# Tightening a Two-Helix Minibinder Against Salmon Louse NXN

## The target and its site

The target is NXN (nucleoredoxin), a thioredoxin-family protein, from the salmon louse *Lepeophtheirus salmonis*. The chain used here may be one domain of it.

Target sequence: MLSNWIHDSMRHLCTSYSYLSQISAVLSNISKRNEQILIEFPLSSSTRRKPVRYHHKISTKTHKIMDLLANVQLIKADGSEHSADSILGKAEIICFYFSAHWCPPCRAFTPVLKDFYEEAAEQGVEIIFVSSDRSLEDQISYMKSSHGNWAAIKFGNDIAPALKKKFEISGIPALIVINKKTGSIITKQGRNDIQSKGPGCIDMWKSQ

The binder is a 66-residue minibinder built from two helices joined by a loop.

Starting binder sequence: MTELEEALQQLESIREQIERDLNELAEQGGGEDTDYGKMLIPIWDMATDAIVLVERLIEEERRRNQ

Predicted structure:
């Protein structure tokens, strides 16, 4: 019993070190041809630095995000239903939050996003939850327990899987940040921006 | 596939494995509060930062080769 606990603890340390070593090896292999990696991601530094987020082209297609949501019912935690125009009409930035209550990293991130939203909403940022929960009841329960006062795609609407495909969502939580006016993706790494900069990332998003 | 694109795939694979380990911890009732979870979360963050950097470098290289 005690030796199994010690063995498991040592395995966890080894696995953690293995992940670090693998990341370092990948970066080291490509840094010989790109010195920018060493400047932005120092491999020997104990201080994690946020790399300069460069707006990279993910899609050049311009389309109105409000056209995609035109016939979509949005729902709030109290069960009330809203049009996309009523929720997003004054937004400058739309964030699609892909999440589910059964997902432990999502449960860890959602309170962080809630605290961010309290300031961000006054700066023209709006969040739409895109649930991978397995029922309307699970979706609403998750929203009631830990979400901020943002709306969601109502459970069962076909736009939810369409958005997952459009943004190539392979894991959750994911936060996709969109310029509302142009429909362009500002970043697929909104979670990282919030975790590293808090509300300070909003000005960067707006400049895109 | 370029070396940067291969690096991106490797980093994405590493992050996915870390996410699976975090999910297993949570199913066992621990998650981010365990010593292992506390080790994994910063490593997950590092993998994410590396992915973002490499994605930017891929885009810059593509622009230069136009």
């Amino acid at each position: 019993m005690l030796s199994n606990w010690i063995h498991d603890s040592m395995r966890h340390l080894c696995t953690s070190y293995s992940y670090l070593s693998q990341i370092s090896a990948v970066l080291s292999n490509i840094s010989k041809r790109n010195e920018q990696i060493l400047i932005e991601f120092p491999l020997s530094s104990s201080t994690r630095r946020k790399p300069v987020r460069y707006h990279h082209k993910i899609s050049t297609k311009t389309h109105k995000i409000m056209d995609l949501l035109a016939n979509v019912q949005l729902i709030k935690a109290d069960g009330s239903e809203h049009s996309a125009d009523s929720i997003l009409g004054k937004a400058e930035i739309i964030c699609f939050y892909f999440s589910a209550h059964w997902c432990p990293p999502c449960r860890a991130f959602t309170p962080v996003l809630k605290d961010f939203y309290e300031e961000a909403a006054e700066q023209g940022v709006e969040i739409i939850f895109v649930s991978s929960d397995r029922s309307l009841e699970d979706q609403i329960s998750y929203m009631k327990s830990s979400h901020g006062n943002w709306a969601a795609i109502k459970f069962g609407n076909d736009i939810a899987p369409a958005l997952k495909k459009k943004f190539e969502i392979s894991g959750i939580p994911a936060l996709i940040v969109i310029n509302k006016k142009t429909g362009s993706i500002i970043t697929k790494q909104g979670r990282n921006d919030i975790q590293s900069k808090g509300p300070g990332c909003i000005d960067m998003w707006k400049s895109q | 596939m370029t070396e940067l694109e291969e690096a991106l795939q490797q980093l994405e694979s590493i992050r996915e494995q870390i996410e699976r380990d975090l999910n297993e911890l949570a199913e066992q009732g621990g998650g981010e509060d365990t010593d292992y979870g506390k080790m994994l979360i910063p490593i997950w963050d590092m993998a994410t930062d590396a992915i973002v950097l490499v994605e930017r470098l891929i885009e810059e290289e593509r622009r230069r080769n136009q």

The site is mostly a helical face of the target. Its greasy part includes Tyr19, Leu20, Ile23, Val26, Leu27 and Ile30, with Phe41 close by. Charged residues, among them Arg33, Glu40, Arg48 and Arg191, lie around it, and loops carrying Trp102, Ser170 and Ile172 complete it. Both binder helices lean on the greasy part.

Structures and outcomes alike are a computer model's view of the interface, not lab results. Each mutant is compared with the current lead, which at first is the starting design.

## The first helix against Tyr19 and Ile23

The first mutant is Ile18Lys/Arg62Gln. Once Ile18Lys/Arg62Gln is introduced, the binder becomes a much weaker binder, by prediction. In the lead, Ile18 sits in the first helix and rests against target Tyr19, while Arg62, near the end of the second helix, has no lasting contact. The model finds no trustworthy placement for the mutant, so there are no new contacts to read. A likely factor is that charged lysine is a poor substitute for a greasy side chain against an aromatic ring, though the pair was tested only together. The lead stays as it was.

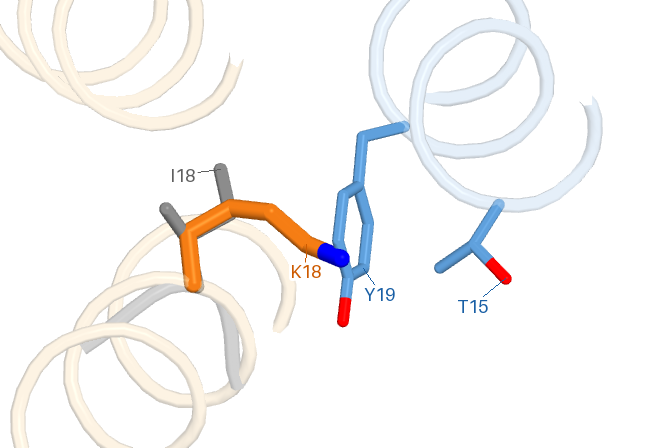
Close-up of Ile18Lys laid onto the earlier design's pose, with the old side chain gray, the new one orange and target residues Thr15 and Tyr19 blue. Dashes in these pictures mark polar contacts in a single prediction; only those that persist from model to model count as bonds in the text.

Next comes Leu11Asn/Arg56Leu/Glu60Phe. Predicted binding affinity following Leu11Asn/Arg56Leu/Glu60Phe turns out far lower. Leu11 of the binder fills a greasy spot between target Ile23 and Val26. Arg56, on the second helix, pairs with target Glu40 and lies against target Tyr54, and Glu60 touches nothing steadily. Again the model cannot place the mutant reliably. The triple mutation puts a polar group where grease was and removes a charge that faced an opposite one, which probably hurts, but the shares cannot be separated. The lead is unchanged.

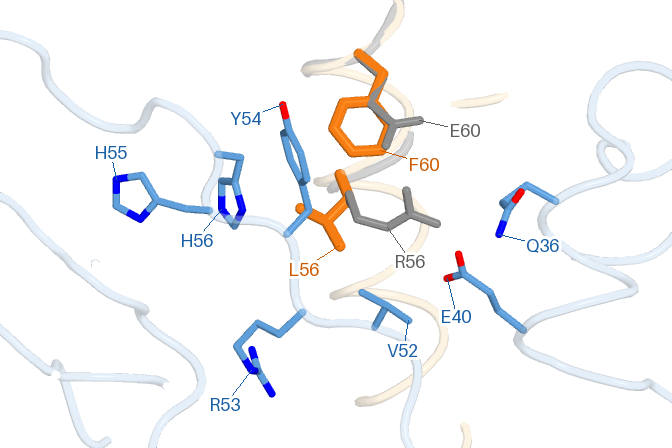
Close-up of Arg56Leu and Glu60Phe laid onto the earlier design's pose, with target residues Gln36, Glu40, Val52, Arg53, Tyr54, His55 and His56.

## The second helix along Leu27 and Phe41

Change: Val52Lys. Predicted effect on the binder's hold on the target: neither tighter nor looser. Residue 52 is on the second helix but has no steady target contact, either as valine or as lysine. The pose shifts a little, and the neighbouring binder Leu53 gains contact with target Phe41. A position that does not touch the target can plausibly accept a charge at little cost. The mutation is not carried forward.

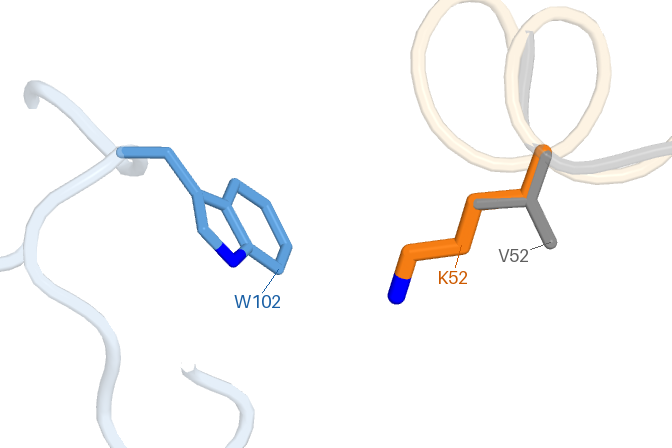
Close-up of Val52Lys, with the old binder laid onto the new pose and target residue Trp102 drawn.

Three mutations on the same helix follow: Ala47Leu/Ala50Gly/Glu55Arg. This variant behaves as a badly compromised binder in the predictions. In the lead, Ala47 sits against target Ile23, Ala50 nestles against target Leu27 and Phe41, and Glu55 only grazes target His56. The mutant yields no dependable pose. Two small alanines are changed in opposite directions, one made bulkier and one stripped of its side chain, and either could disturb a close fit. The test does not say which matters more. The lead stays.

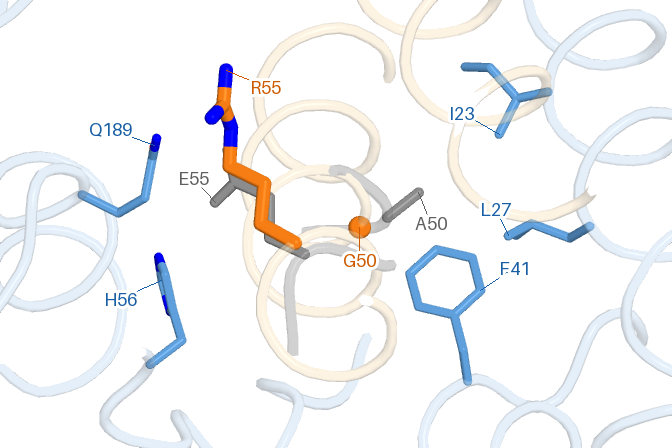
Close-up of Ala50Gly and Glu55Arg laid onto the earlier design's pose, with target residues Ile23, Leu27, Phe41, His56 and Gln189.

## From Arg33 to the Trp102 loop, and the Tyr36 end

The next mutant spreads its mutations along the first helix: Glu3Asp/Ile14Lys/Ala26Thr. In this variant, recognition of the target is predicted to be poorer than in the current lead. Asp3 keeps the salt bridge to target Arg33. Ile14 had rested on target Gln22 and Ile23; Lys14 hydrogen-bonds to Gln22 but gives up Ile23. At residue 26, contact moves from target Pro104 to Trp102. The pose also shifts, and on the second helix Leu53 loses target Ile37 and Glu40, while Arg56 loses its salt bridge to Glu40. Trading greasy contact for a polar one at Ile14 may contribute, but the three mutations came together. None is kept.

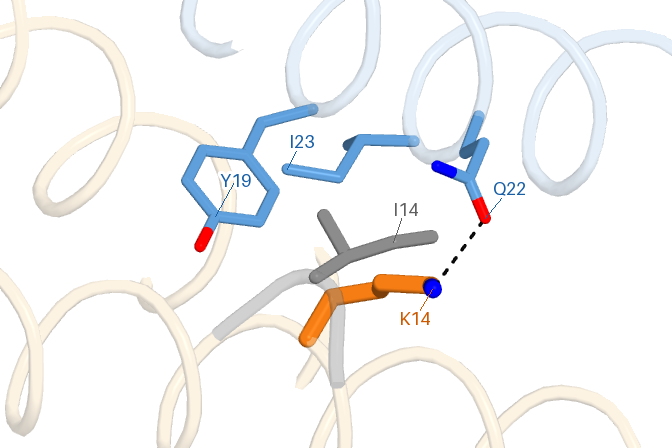
Close-up of Ile14Lys, with target residues Tyr19, Gln22 and Ile23.

Now the second helix: Tyr36Gln/Ala50Val. Once Tyr36Gln/Ala50Val is introduced, the binder becomes a weaker binder, according to the model. Tyr36, at the start of this helix, lies against target His12 and Thr15; Gln36 keeps only His12. Val50 holds on to target Leu27 but loses Phe41. Binder Glu3 gains packing against target Arg33, yet Leu53 again loses Ile37 and Glu40, and Arg56 again loses its Glu40 salt bridge. Glutamine has no aromatic ring to offer, which may explain part of the drop. The lead remains the starting design.

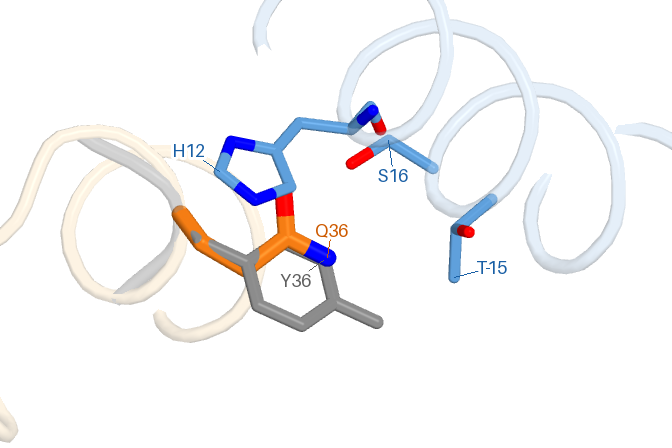
Close-up of Tyr36Gln, with the old binder laid onto the new pose and target residues His12, Thr15 and Ser16.

## Beside Tyr19, and the far end of the second helix

The mutation Gln17Asn is tested alone. Predicted binding affinity following Gln17Asn turns out unchanged. Residue 17 is on the first helix, against target Tyr19. Asparagine keeps that packing, and its backbone now hydrogen-bonds to Tyr19. Leu53 also gains target Phe41 as the pose shifts. The two side chains are both polar and close in size, so an even result is reasonable. The mutation is not adopted.

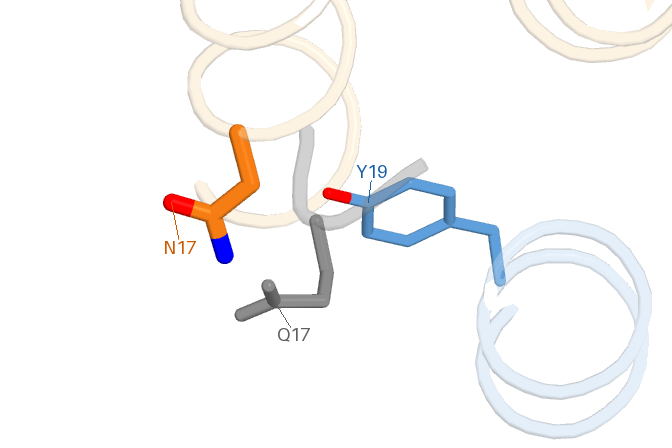
Close-up of Gln17Asn, with target residue Tyr19.

Change: Arg63Asn. Effect on the binder's hold on the target, as computed: neither tighter nor looser. Residue 63 lies near the end of the second helix and has no steady target contact before or after. With nothing to lose or gain there, the even result fits. The lead stays.

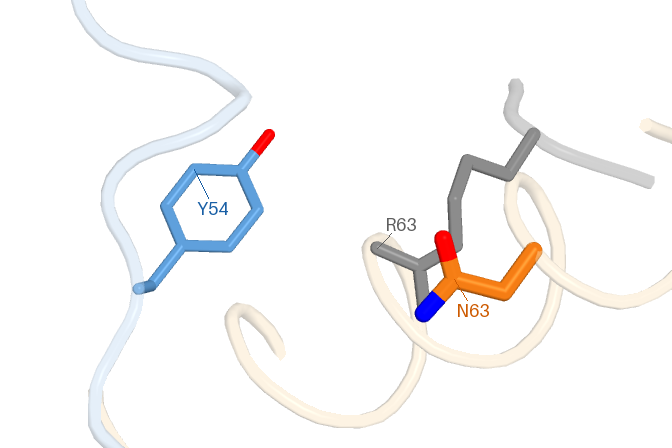
Close-up of Arg63Asn, with target residue Tyr54.

## The Trp102 and Ile172 loops

Two neighbours late in the first helix change along with one residue on the second: Leu22Tyr/Asn23Ser/Glu55Met. This variant behaves as an improved binder in the predictions. Leu22 had only grazed target Pro104. Tyr22 packs against target Trp102, Cys103 and Ile172, and its side chain hydrogen-bonds to the backbone of Ile172. Asn23 had lightly touched Pro104 and Pro105; Ser23 rests on Pro104, and its side chain hydrogen-bonds to the backbone of Trp102. Met55 has no steady contact. Elsewhere, binder Arg15 packs on target Arg134 despite the like charge, Glu19 reaches Trp102, and Met39 loses His12. A tyrosine can offer both an aromatic face and a polar group, which likely suits these loops, though the gain belongs to the set. All three mutations are carried forward in the new current lead.

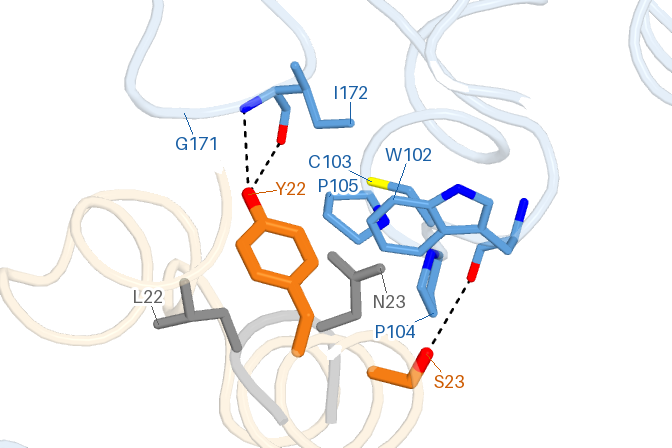
Close-up of Leu22Tyr and Asn23Ser, with target residues Trp102, Cys103, Pro104, Pro105, Gly171 and Ile172.

Building on that lead, the next mutant is Glu12Leu/Asp33Glu. In this variant, recognition of the target is predicted to be poorer than in the current lead. Residue 12, on the first helix, has no steady target contact as either glutamate or leucine. In the loop between the helices, Glu33 forms a salt bridge with target Arg191 that Asp33 lacked. Binder Ile41 loses target Ser170. The contacts do not account for the drop, since the clearest local change is a gain. Neither mutation is kept.

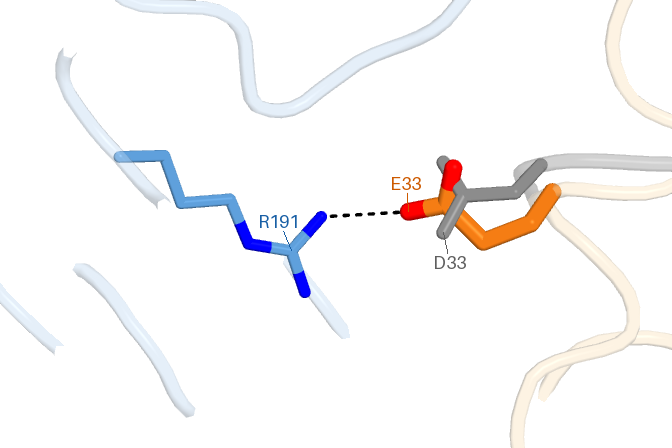
Close-up of Asp33Glu, with target residue Arg191.

## The charged patch around Arg48 and Lys164

On the second helix, Asp45Lys is tried alone. Once Asp45Lys is introduced, the binder becomes neither a tighter nor a weaker binder, by prediction. Asp45 pairs with target Lys164 in the lead, and Lys45 has no steady contact. As the pose shifts, Arg15 leaves Arg134 for a hydrogen bond to target Gln195, close to the like-charged Arg191. Glu16 hydrogen-bonds to target Asn192, and Glu19 loses Trp102. These new polar contacts may offset the lost salt bridge. The lead keeps Asp45.

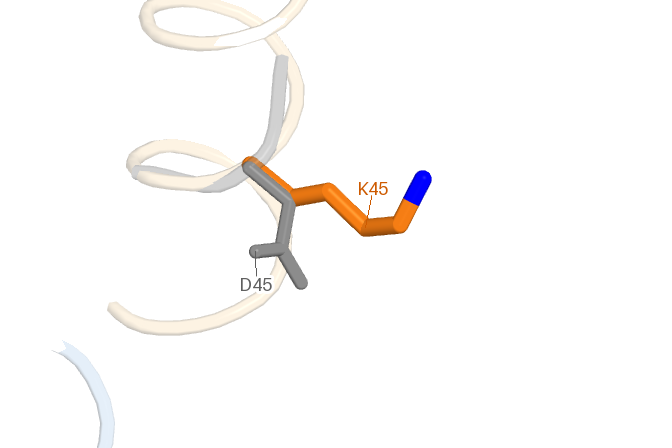
Close-up of Asp45Lys, with the old binder laid onto the new pose and no target residue near enough to be drawn.

One residue along sits the next mutation, Met46Glu. Predicted binding affinity following Met46Glu turns out higher. Met46 rests on target Leu20; Glu46 gives that up and forms a salt bridge with target Arg48. Here a charge facing an opposite charge seems worth more than the greasy contact it replaces. As the only mutation, it can be credited with the predicted gain. It joins the current lead.

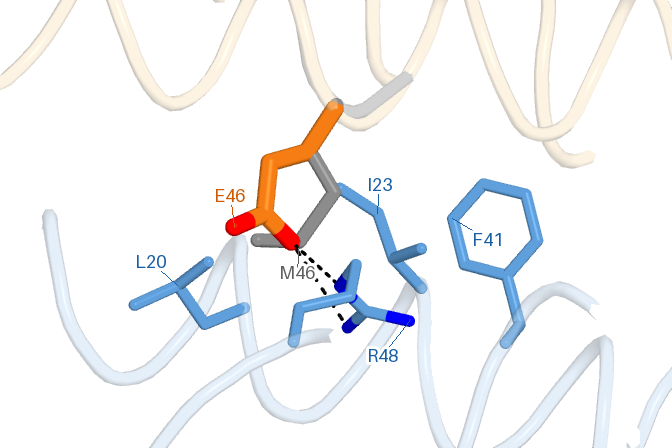
Close-up of Met46Glu, with target residues Leu20, Ile23, Phe41 and Arg48.

## Ile14, Glu12 and the Arg191 edge

Change: Ile14Met/Glu32Asp/Arg56Gln. Predicted effect on the binder's hold on the target: much looser. Met14 still covers target Gln22 and Ile23 and adds Tyr19. In the loop, Glu32 had packed on target Pro105 and paired with Arg191; Asp32 only brushes Pro105. Gln56 loses the salt bridge that Arg56 made with target Glu40. Elsewhere Ile43 gains Tyr19, while Glu3 loses Ile30, Asp21 loses packing on Tyr19 and Tyr22 loses packing on Ile172. The loss of two salt bridges is a plausible cause, but the mutations are not separated. The lead stands.

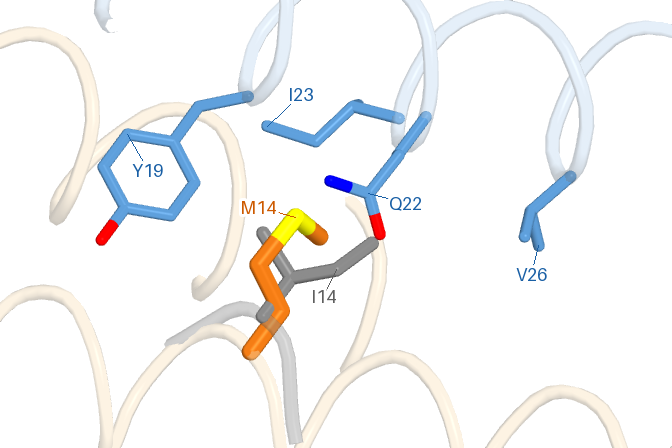
Close-up of Ile14Met, with target residues Tyr19, Gln22, Ile23 and Val26.

Glu12Leu now returns by itself. The variant behaves as a badly compromised binder in the predictions. Residue 12 still touches nothing steadily on the target. The visible losses are elsewhere: Tyr22's packing on Ile172 and Glu32's salt bridge to Arg191. Why a residue without contacts matters so much is not clear from the interface. The result does suggest that Leu12 contributed to the drop when it was paired with Asp33Glu. The lead keeps Glu12.

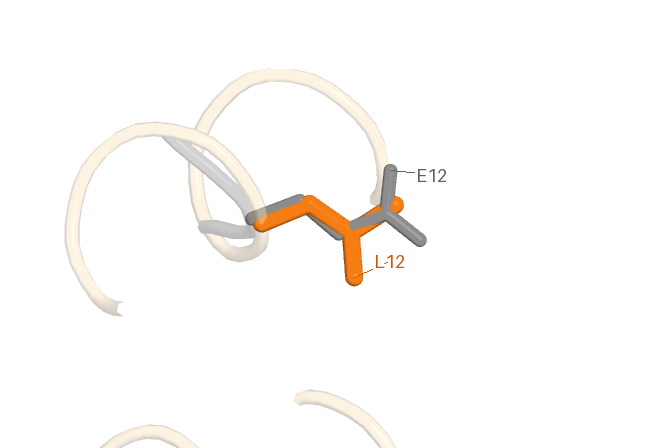
Close-up of Glu12Leu, with no target residue near enough to be drawn.

Two mutations seen before now come together: Gln17Asn/Asp33Glu. In this variant, recognition of the target is predicted to be improved over the current lead. Asn17 still packs on target Tyr19, and its backbone hydrogen-bonds there. Glu33 forms a salt bridge with Arg191, which Asp33 had only grazed, while Glu32 gives up its own. Tyr36 gains Ser16; Tyr22 loses packing on Ile172, and Lys38 loses Ser170. Glutamate's longer side chain may reach Arg191 better, but the gain belongs to the pair. Both mutations are carried forward.

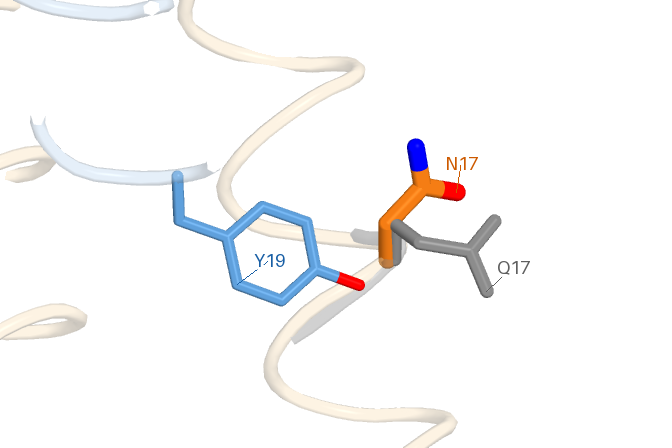
Close-up of Gln17Asn, with target residue Tyr19.

This last lead is the best design overall, and it is predicted to bind far better than the starting one. It carries Gln17Asn, Leu22Tyr, Asn23Ser, Asp33Glu, Met46Glu and Glu55Met.

Final binder sequence: MTELEEALQQLESIRENIERDYSELAEQGGGEETDYGKMLIPIWDEATDAIVLVMRLIEEERRRNQ

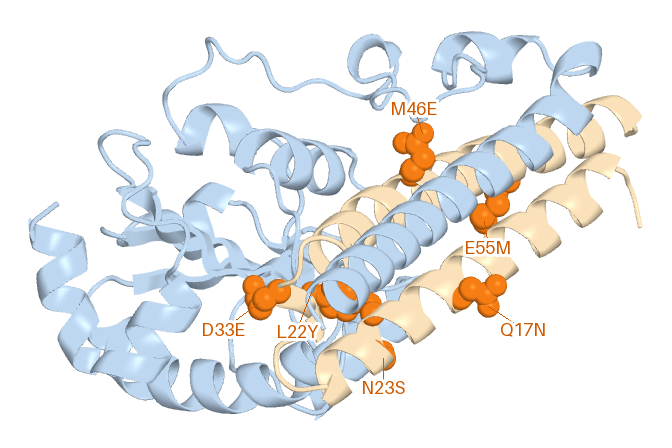
The whole final complex, with the target pale blue, the binder pale orange and the side chains that differ from the start shown as orange spheres.

## What this target wants from a binder

The predictions favor a greasy core on the first helix, with Leu11, Ile14 and Ile18 facing target Tyr19, Gln22, Ile23 and Val26. Mutants with polar or charged replacements there all fare worse, as does the one with Met14, though always alongside other mutations. On the second helix, small Ala47 and Ala50 and aromatic Tyr36 look worth keeping, with the same caution.

Around that core, charge should meet opposite charge. Glu46 facing target Arg48 has the clearest support, since it was tested alone. Arg56 facing Glu40 looks valuable, and Glu33 facing Arg191 is promising but unproven by itself. Not every salt bridge is essential: replacing Asp45 costs nothing in the predictions.

Near the Trp102 and Ile172 loops, the predictions favor Tyr22 and Ser23, which combine packing with hydrogen bonds to the target's backbone, although they arrived together with Met55. Position 17 accepts glutamine or asparagine, and positions 52 and 63 tolerate the changes tried. The firmest warning concerns residue 12: leucine there is predicted to be costly even though it touches nothing, so a position without contacts is not automatically free to change.